# Mutating an antibody Fv against a Chryseolinea sorting domain protein

The starting design was an antibody Fv set against a Por secretion system C-terminal sorting domain-containing protein from Chryseolinea. All structures and binding effects here are computed estimates that only experiment could confirm.

Target: MKPVIYPNPADEFIRIDNSNLCINLYTALGHEVPIVVTPRSDGQYMQVRHLPEGMYFIRTNDHENIALQKVIVLHDR

Starting design: VH: QVQLQQSGAELSKPGASVKMSCKASGYNFAVYFMHWIKQRPGQGLEWIGYIIAEIDFTEYNQNFKDKATLTADKSSSTAYMELSSLTSEDSAVYYCARLDPKDDYWGQGTTLTVSS VL: DIQLTQSPSSLAVSAGDNVTMSCKSSQSLYHSAIGQNMLAWYQQKPGQSPKLLIYWASTRQSGVPDRFTGSGSGTDFTLTISRVQVEDLAIYYCHQSYSKMTFGGGTKLEIK

The two are predicted to dock like this:
């Protein structure tokens, strides 16, 4: 099963509803993006405020499943 | 070891279509980008687009969106490109490639000749 | 629609010479999400597929001799080949992967 990821579009952060995942982020052209992920009791929070607006891909790996999901970064003032 | 093996040379007529293949081995094909690149004789490189097989996602160079169709078969780890409505301008070598920022893996190229 | 302009289009030098070639981009290639300039240099020898030499403007790919040096940032980039050898006969392409990949027109290096 793939994890729930929200919000999408995202402005400040993306929450991943599983705290035991290995997470990678990629640009629309497949370049790995350095990420800052903060674990919390309710999941993992990936900061995206600093990222240029656009399409990204999140890869998650829990040793049983690898999932790839599209996310949109869109900043409001 | 990552390898990309492309299908053999093609000879086609104007107006026809051709479908060429790129078989990947040595890595998890479905979760990496597979790019296609055109090189006309004596000319530079032109990016066509990519496919991500896991999510059946494609992105195209605008100049190719009505010319090329990218597909993939996860079970055989094979990417395909179909070129439609062939003209002499489509005569070129076509490469498939995995283009990571730090690594590149290229197929050997498929030569397409469109005889008028 | 990022355009890459390479110069010169060709050059001929003697073995042992140092050569410099230029790649200019129509817009900055610095990607703030990556923290790098998204410019690469590829070498294509006659009859072969292209081969990555330099990524992120100045980082050599594994196995590339240190006589190949990439430099520059933003919009202006340079490939320098020190003490050119006969096997360096190739066309050199710059390549951007900031937005919808583009290749430069190439610089052909010949050894006279």
């Amino acid at each position: 099963m793939k994890p729930v990821i929200y919000p999408n579009p995202a402005d400040e952060f993306i929450r991943i509803d599983n705290s035991n995942l290995c997470i990678n982020l990629y640009t629309a052209l497949g370049h790995e993006v350095p990420i800052v992920v903060t674990p919390r009791s309710d999941g993992q929070y990936m900061q995206v405020r600093h990222l240029p607006e656009g399409m990204y891909f999140i890869r998650t790996n829990d040793h049983e499943n690898i999932a790839l999901q599209k996310v949109i970064v869109l900043h409001d003032r | 070891q990552v390898q990309l093996q492309q299908s053999g040379a093609e000879l086609s007529k104007p107006g026809a279509s051709v479908k060429m293949s790129c078989k990947a081995s040595g890595y998890n094909f479905a979760v990496y980008f597979m790019h296609w690149i055109k090189q006309r004789p004596g000319q530079g490189l032109e990016w066509i687009g990519y496919i991500i097989a896991e999510i059946d996602f494609t992105e195209y160079n605008q100049n190719f969106k009505d010319k090329a169709t990218l597909t993939a078969d996860k079970s055989s780890s094979t990417a395909y490109m179909e070129l439609s409505s062939l003209t002499s301008e489509d005569s070129a070598v076509y490469y498939c490639a995995r283009l990571d920022p730090k690594d590149d893996y290229w197929g050997q190229g498929t030569t397409l000749t469109v005889s008028s | 629609d990022i355009q890459l302009t390479q110069s010169p289009s060709s050059l001929a030098v003697s073995a042992g010479d140092n050569v410099t070639m230029s790649c200019k981009s129509s817009q900055s290639l610095y990607h703030s999400a990556i923290g790098q300039n998204m410019l690469a240099w590829y070498q294509q020898k006659p009859g072969q597929s292209p081969k990555l030499l330099i990524y992120w403007a100045s980082t050599r790919q594994s196995g590339v001799p240190d006589r190949f040096t990439g430099s520059g940032s933003g919009t202006d980039f340079t490939l320098t080949i020190s003490r050119v050898q006969v096997e360096d006969l190739a066309i050199y392409y710059c390549h951007q992967s900031y937005s919808k990949m583009t290749f430069g027109g190439g610089t052909k290096l010949e050894i006279k």

Numbering is sequential along each chain. H: and L: mark the binder's heavy and light chains, and unprefixed residues belong to the target.

The Fv straddled a loop and neighbouring strands. H:F33 and H:Y50 rested against the loop around A28 and L29, while H:I52, H:I55 and H:F57 covered a hydrophobic strand patch formed by M55, F57 and L68. H:P101, L:I34, L:M38 and L:S97 surrounded H31, further along the loop.

## Step 1

I to V at position L:34 was tried with S to N at position L:97, and predicted binding held about steady. In CDR-L1, the shorter valine kept H31 but lost V33. In CDR-L3, asparagine still hydrogen-bonded to H31, now through its backbone. The starting design remained the running best.

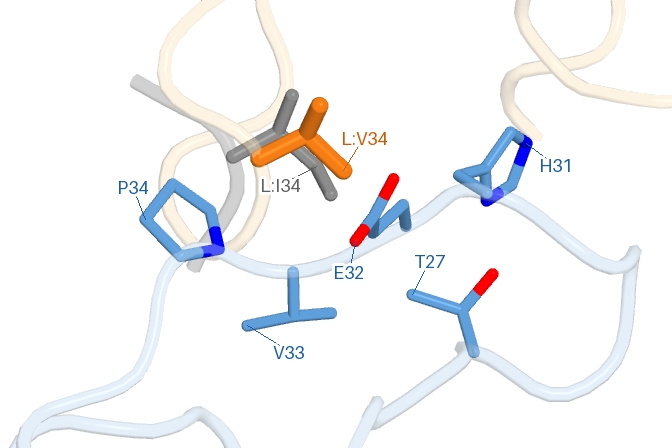
I to V at L:34 beside target H31 and V33, with the old side chain gray, the new one orange and target residues blue. Throughout, dashed lines are the polar contacts of just the one model drawn; the text goes by what most predictions agree on, which may be fewer bonds.

## Step 2

I to L at position H:55, with I to V at position L:34, improved predicted binding. In CDR-H2, leucine met F57 and L68 as isoleucine had, while L:V34 only grazed the loop. Leucine's branching may fit the patch better, although it was not tested alone. Both mutations entered the running best.

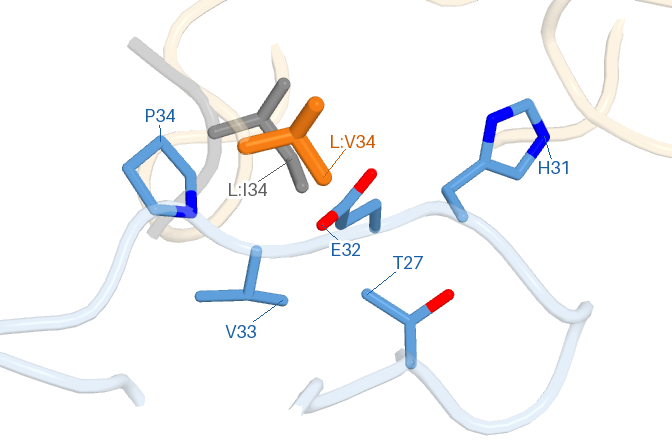
I to V at L:34 beside target T27 and H31 to P34.

## Step 3

For Y to V at position H:50 with M to S at position L:38, the prediction was reduced binding. The CDR-H2 tyrosine had hydrogen-bonded to the A28 backbone and leaned on L29, and the CDR-L1 methionine had lain against H31. Both replacements were probably too short, hardly reaching the loop. Neither was kept.

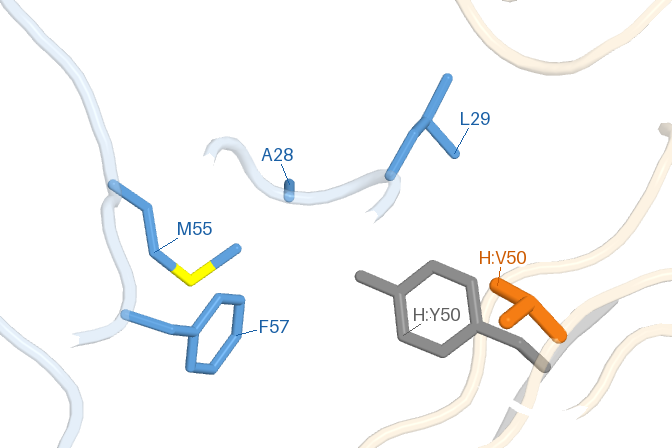
Y to V at H:50 near target A28 and L29.

## Step 4

Given L to Q at position H:55 and F to I at position H:57, modelled binding dropped. Glutamine exchanged nonpolar contact with F57 and L68 for a hydrogen bond to the L68 backbone. Isoleucine retained F57 but lost M55 and K70. Poorer coverage of the patch was a likely cause, and both were discarded.

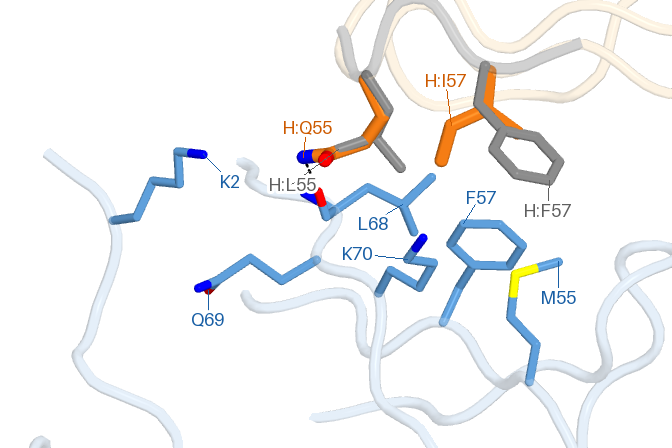
L to Q at H:55 and F to I at H:57 near target M55, F57, L68 and K70.

## Step 5

F to N at position H:33 appeared to leave predicted binding about level. The CDR-H1 ring had touched A28, L29, G30 and F57. Asparagine instead hydrogen-bonded to the A28 backbone, while H:Y50 lost its own bond there. New light-chain contacts with the loop may have compensated. The running best was unchanged.

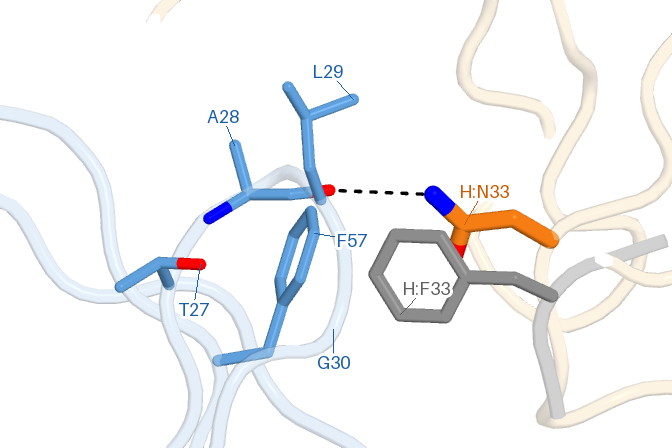
F to N at H:33 near target A28, L29, G30 and F57.

## Step 6

When F to M at position H:57 was tried, computed binding fell. Methionine still reached M55 and F57 but lost K70, and H:P101 lost G30. Since both side chains are hydrophobic, the ring's flat, rigid shape probably mattered. Phenylalanine stayed.

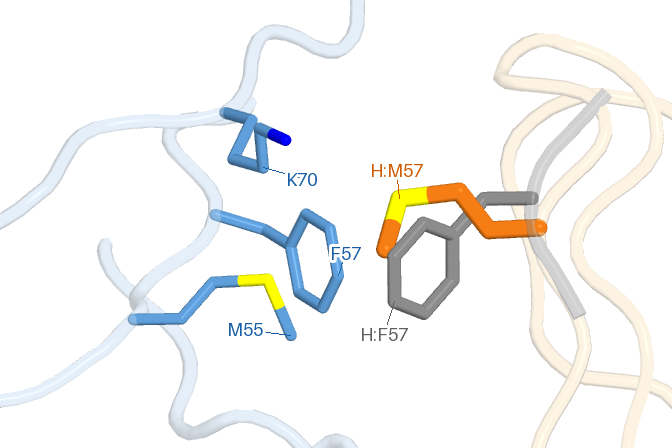
F to M at H:57 near target M55, F57 and K70.

## Step 7

S to N at position L:97, this time alone, weakened predicted binding. Asparagine touched and hydrogen-bonded to H31 as serine had, so its own contacts did not explain the loss. Elsewhere, L:A33 lost V33, and H:P101 traded G30 for Y26 and E32. Serine was retained.

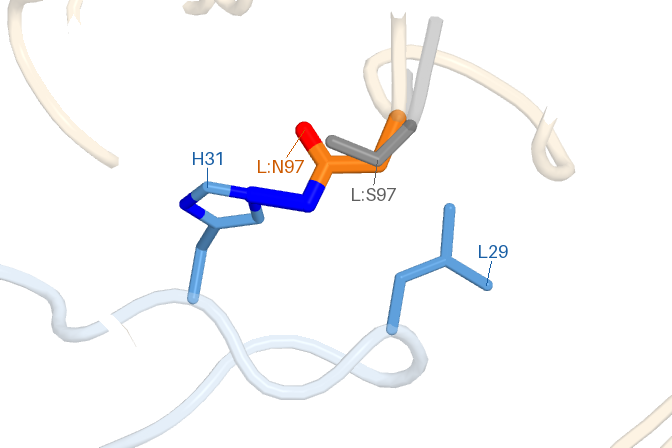
S to N at L:97 near target L29 and H31.

## Step 8

For Y to P at position H:32 with S to T at position L:32, the prediction was little change. The CDR-H1 tyrosine had only brushed R59, and proline made no lasting contact. In CDR-L1, threonine skimmed P52 as serine had. Such marginal contacts presumably left little to lose. Neither mutation was carried forward.

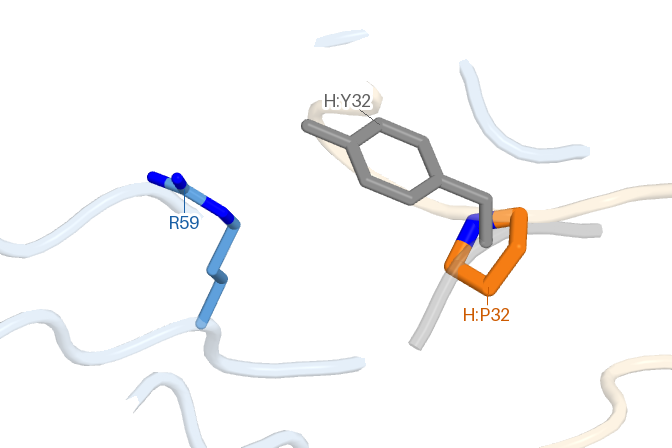
Y to P at H:32 near target R59.

## Step 9

Given P to D at position H:101, modelled binding rose. The CDR-H3 proline had rested against G30 and H31. Aspartate stayed against H31 and hydrogen-bonded to it and to the E32 backbone, plausibly satisfying polar groups that proline's side chain could not. It joined the running best.

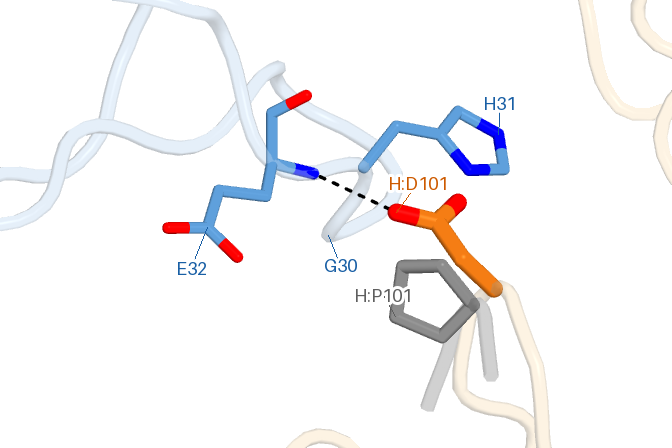
P to D at H:101 near target G30, H31 and E32.

## Step 10

E to I at position H:54, with F to V at position H:57, appeared to impair predicted binding severely. In CDR-H2, isoleucine settled against L68, which glutamate had hardly reached, but valine lost M55 and F57. Uncovering the patch probably hurt, though losing the glutamate may also have counted. Both were rejected.

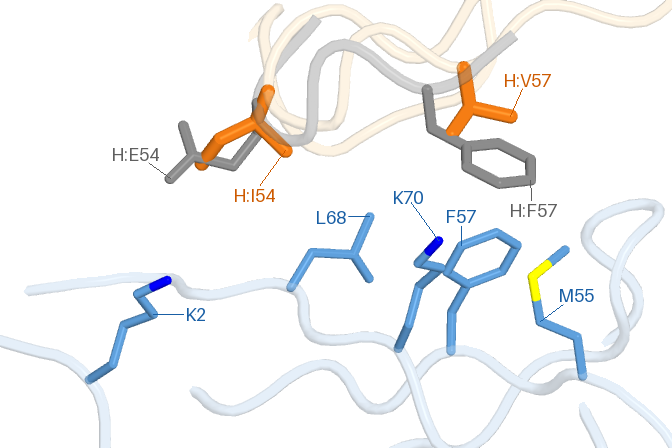
F to V at H:57 and E to I at H:54 near target M55, F57 and L68.

## Step 11

Y to F at position H:32 was tried with F to A at position H:57, and computed binding dropped. H:Y32 had by then formed a hydrogen bond to R59, whereas phenylalanine, lacking the hydroxyl, merely lay against it. Alanine reached neither M55 nor F57. Either loss could have contributed, and neither mutation was kept.

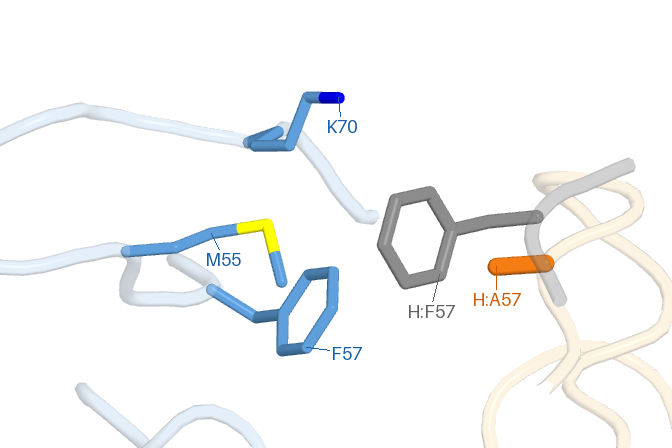
F to A at H:57 near target M55, F57 and K70.

## Step 12

L to G at position H:55 weakened predicted binding. Without a side chain, the position lost F57 and L68. H:I52 picked up L68, and H:F57 traded M55 for K70, but these adjustments apparently could not replace leucine, which was retained.

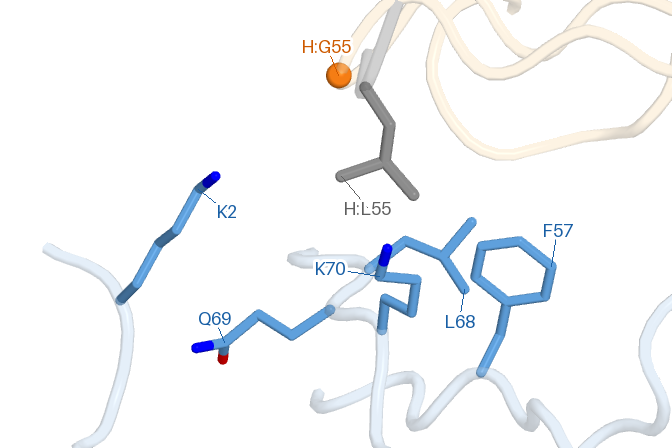
L to G at H:55 near target F57 and L68.

## Step 13

For F to Y at position H:33 with M to Y at position L:38, the prediction was greatly reduced binding. H:Y33 preserved phenylalanine's contacts and added backbone hydrogen bonds with T27, A28 and G30, while L:Y38 still touched H31. H:Y50 lost L29 and L:A33 lost V33. Crowding was possible, but the contacts did not explain so large a fall. Both were discarded.

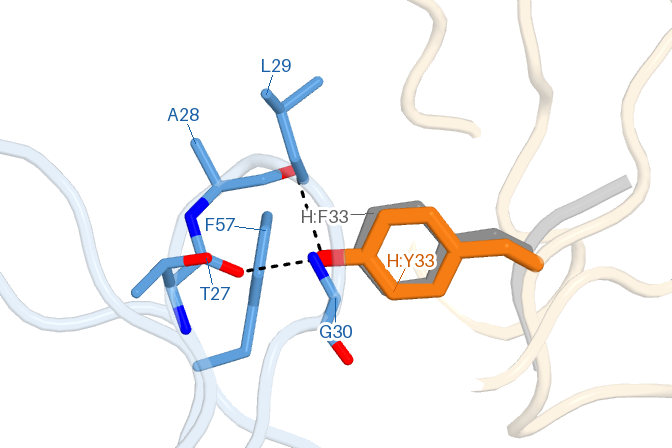
F to Y at H:33 near target T27 to G30 and F57.

## Step 14

Given F to L at position H:33 and M to H at position L:38, modelled binding stayed about level. Leucine kept L29 and G30 while giving up A28 and F57, and histidine took methionine's place against H31. These replacements apparently preserved enough contact with the loop. The running best stood.

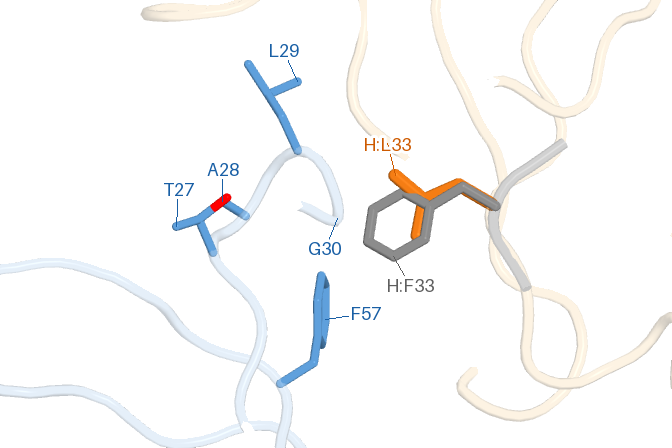
F to L at H:33 near target A28, L29, G30 and F57.

## Step 15

F to V at position H:33, with F to L at position H:57, appeared to impair predicted binding. Valine scarcely reached the loop, and leucine held M55 but lost F57. Because H:33 had tolerated smaller residues, H:57 was the likelier cause, though the pair could not be separated. Neither was kept.

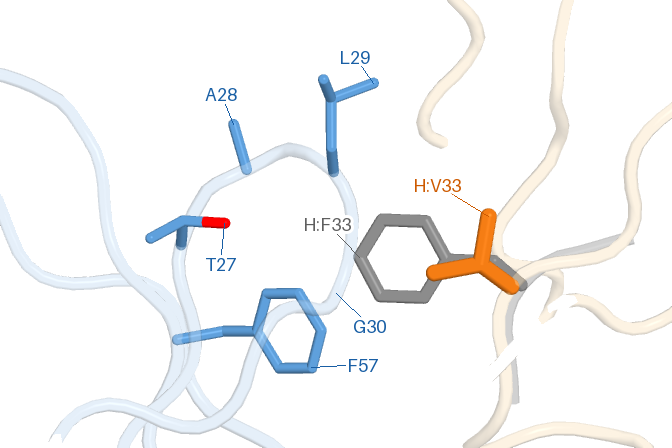
F to V at H:33 near target L29, G30 and F57.

## Step 16

D to Y at position H:101 was tried with Q to A at position L:61, and computed binding rose. Tyrosine gave up aspartate's hydrogen bonds and lay against H31 and E32, perhaps offering more surface while removing a negative charge near E32. L:61, in CDR-L2, made no stable target contact before or after, so its share was unknown. Both entered the running best.

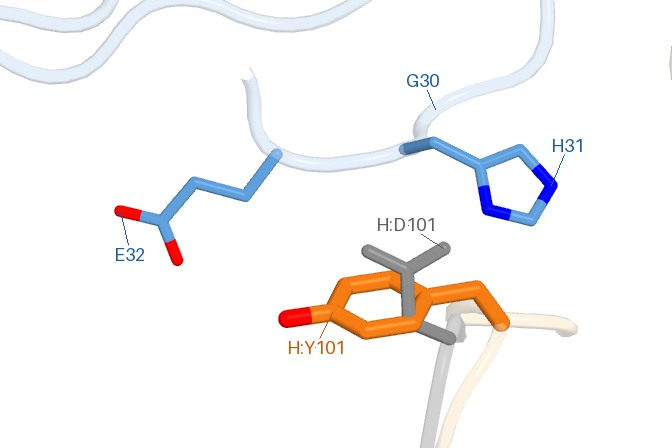
D to Y at H:101 near target G30, H31 and E32.

## Step 17

F to H at position H:33, with F to Q at position H:57, weakened predicted binding. Histidine kept L29 and F57 and hydrogen-bonded to the A28 backbone, while H:Y50 lost its bond there. Glutamine touched M55 and hydrogen-bonded to K70 but left F57. The new polar contacts apparently did not repay the losses, and both mutations were rejected.

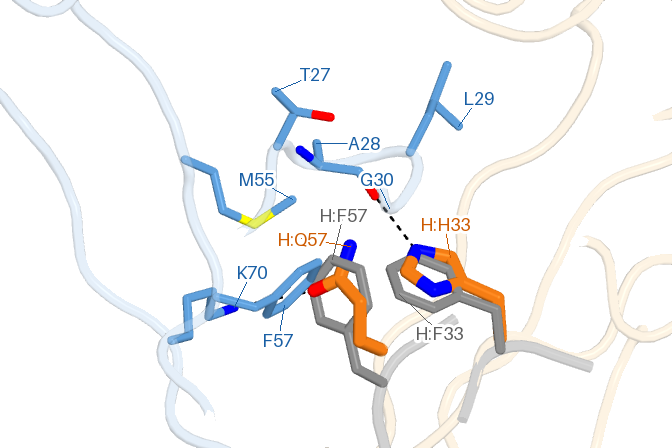
F to H at H:33 and F to Q at H:57 near target A28, L29, M55, F57 and K70.

## What this target wants from a binder

The best design came from step 16 and carried H:L55, H:Y101, L:V34 and L:A61. It was predicted to bind far better than the start, with a confidently modelled interface.

Final design: VH: QVQLQQSGAELSKPGASVKMSCKASGYNFAVYFMHWIKQRPGQGLEWIGYIIAELDFTEYNQNFKDKATLTADKSSSTAYMELSSLTSEDSAVYYCARLDYKDDYWGQGTTLTVSS VL: DIQLTQSPSSLAVSAGDNVTMSCKSSQSLYHSAVGQNMLAWYQQKPGQSPKLLIYWASTRASGVPDRFTGSGSGTDFTLTISRVQVEDLAIYYCHQSYSKMTFGGGTKLEIK

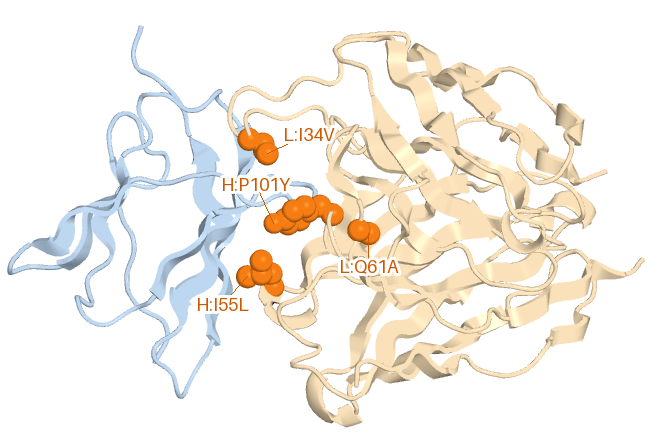
The final complex, with the target pale blue, the binder pale orange and side chains that differ from the start as orange spheres.

On the strands, the predictions favored hydrophobic cover over M55, F57 and L68, with leucine at H:55 and phenylalanine at H:57 alongside H:I52. Every design that replaced H:F57 fared worse, although only methionine was tested alone.

At the loop, they favored a side chain at H:101 that engaged both H31 and E32: aspartate improved on proline, and tyrosine, together with L:A61, did better still. They also favored serine over asparagine at L:97, beside H31. H:33 was more permissive, accepting asparagine or, alongside L:H38, leucine.

The predictions argued against glycine at H:55, against shortening H:Y50 and L:M38 together, and against paired tyrosines at H:33 and L:38. Above all, they favored keeping the strand patch covered over trading that cover for hydrogen bonds.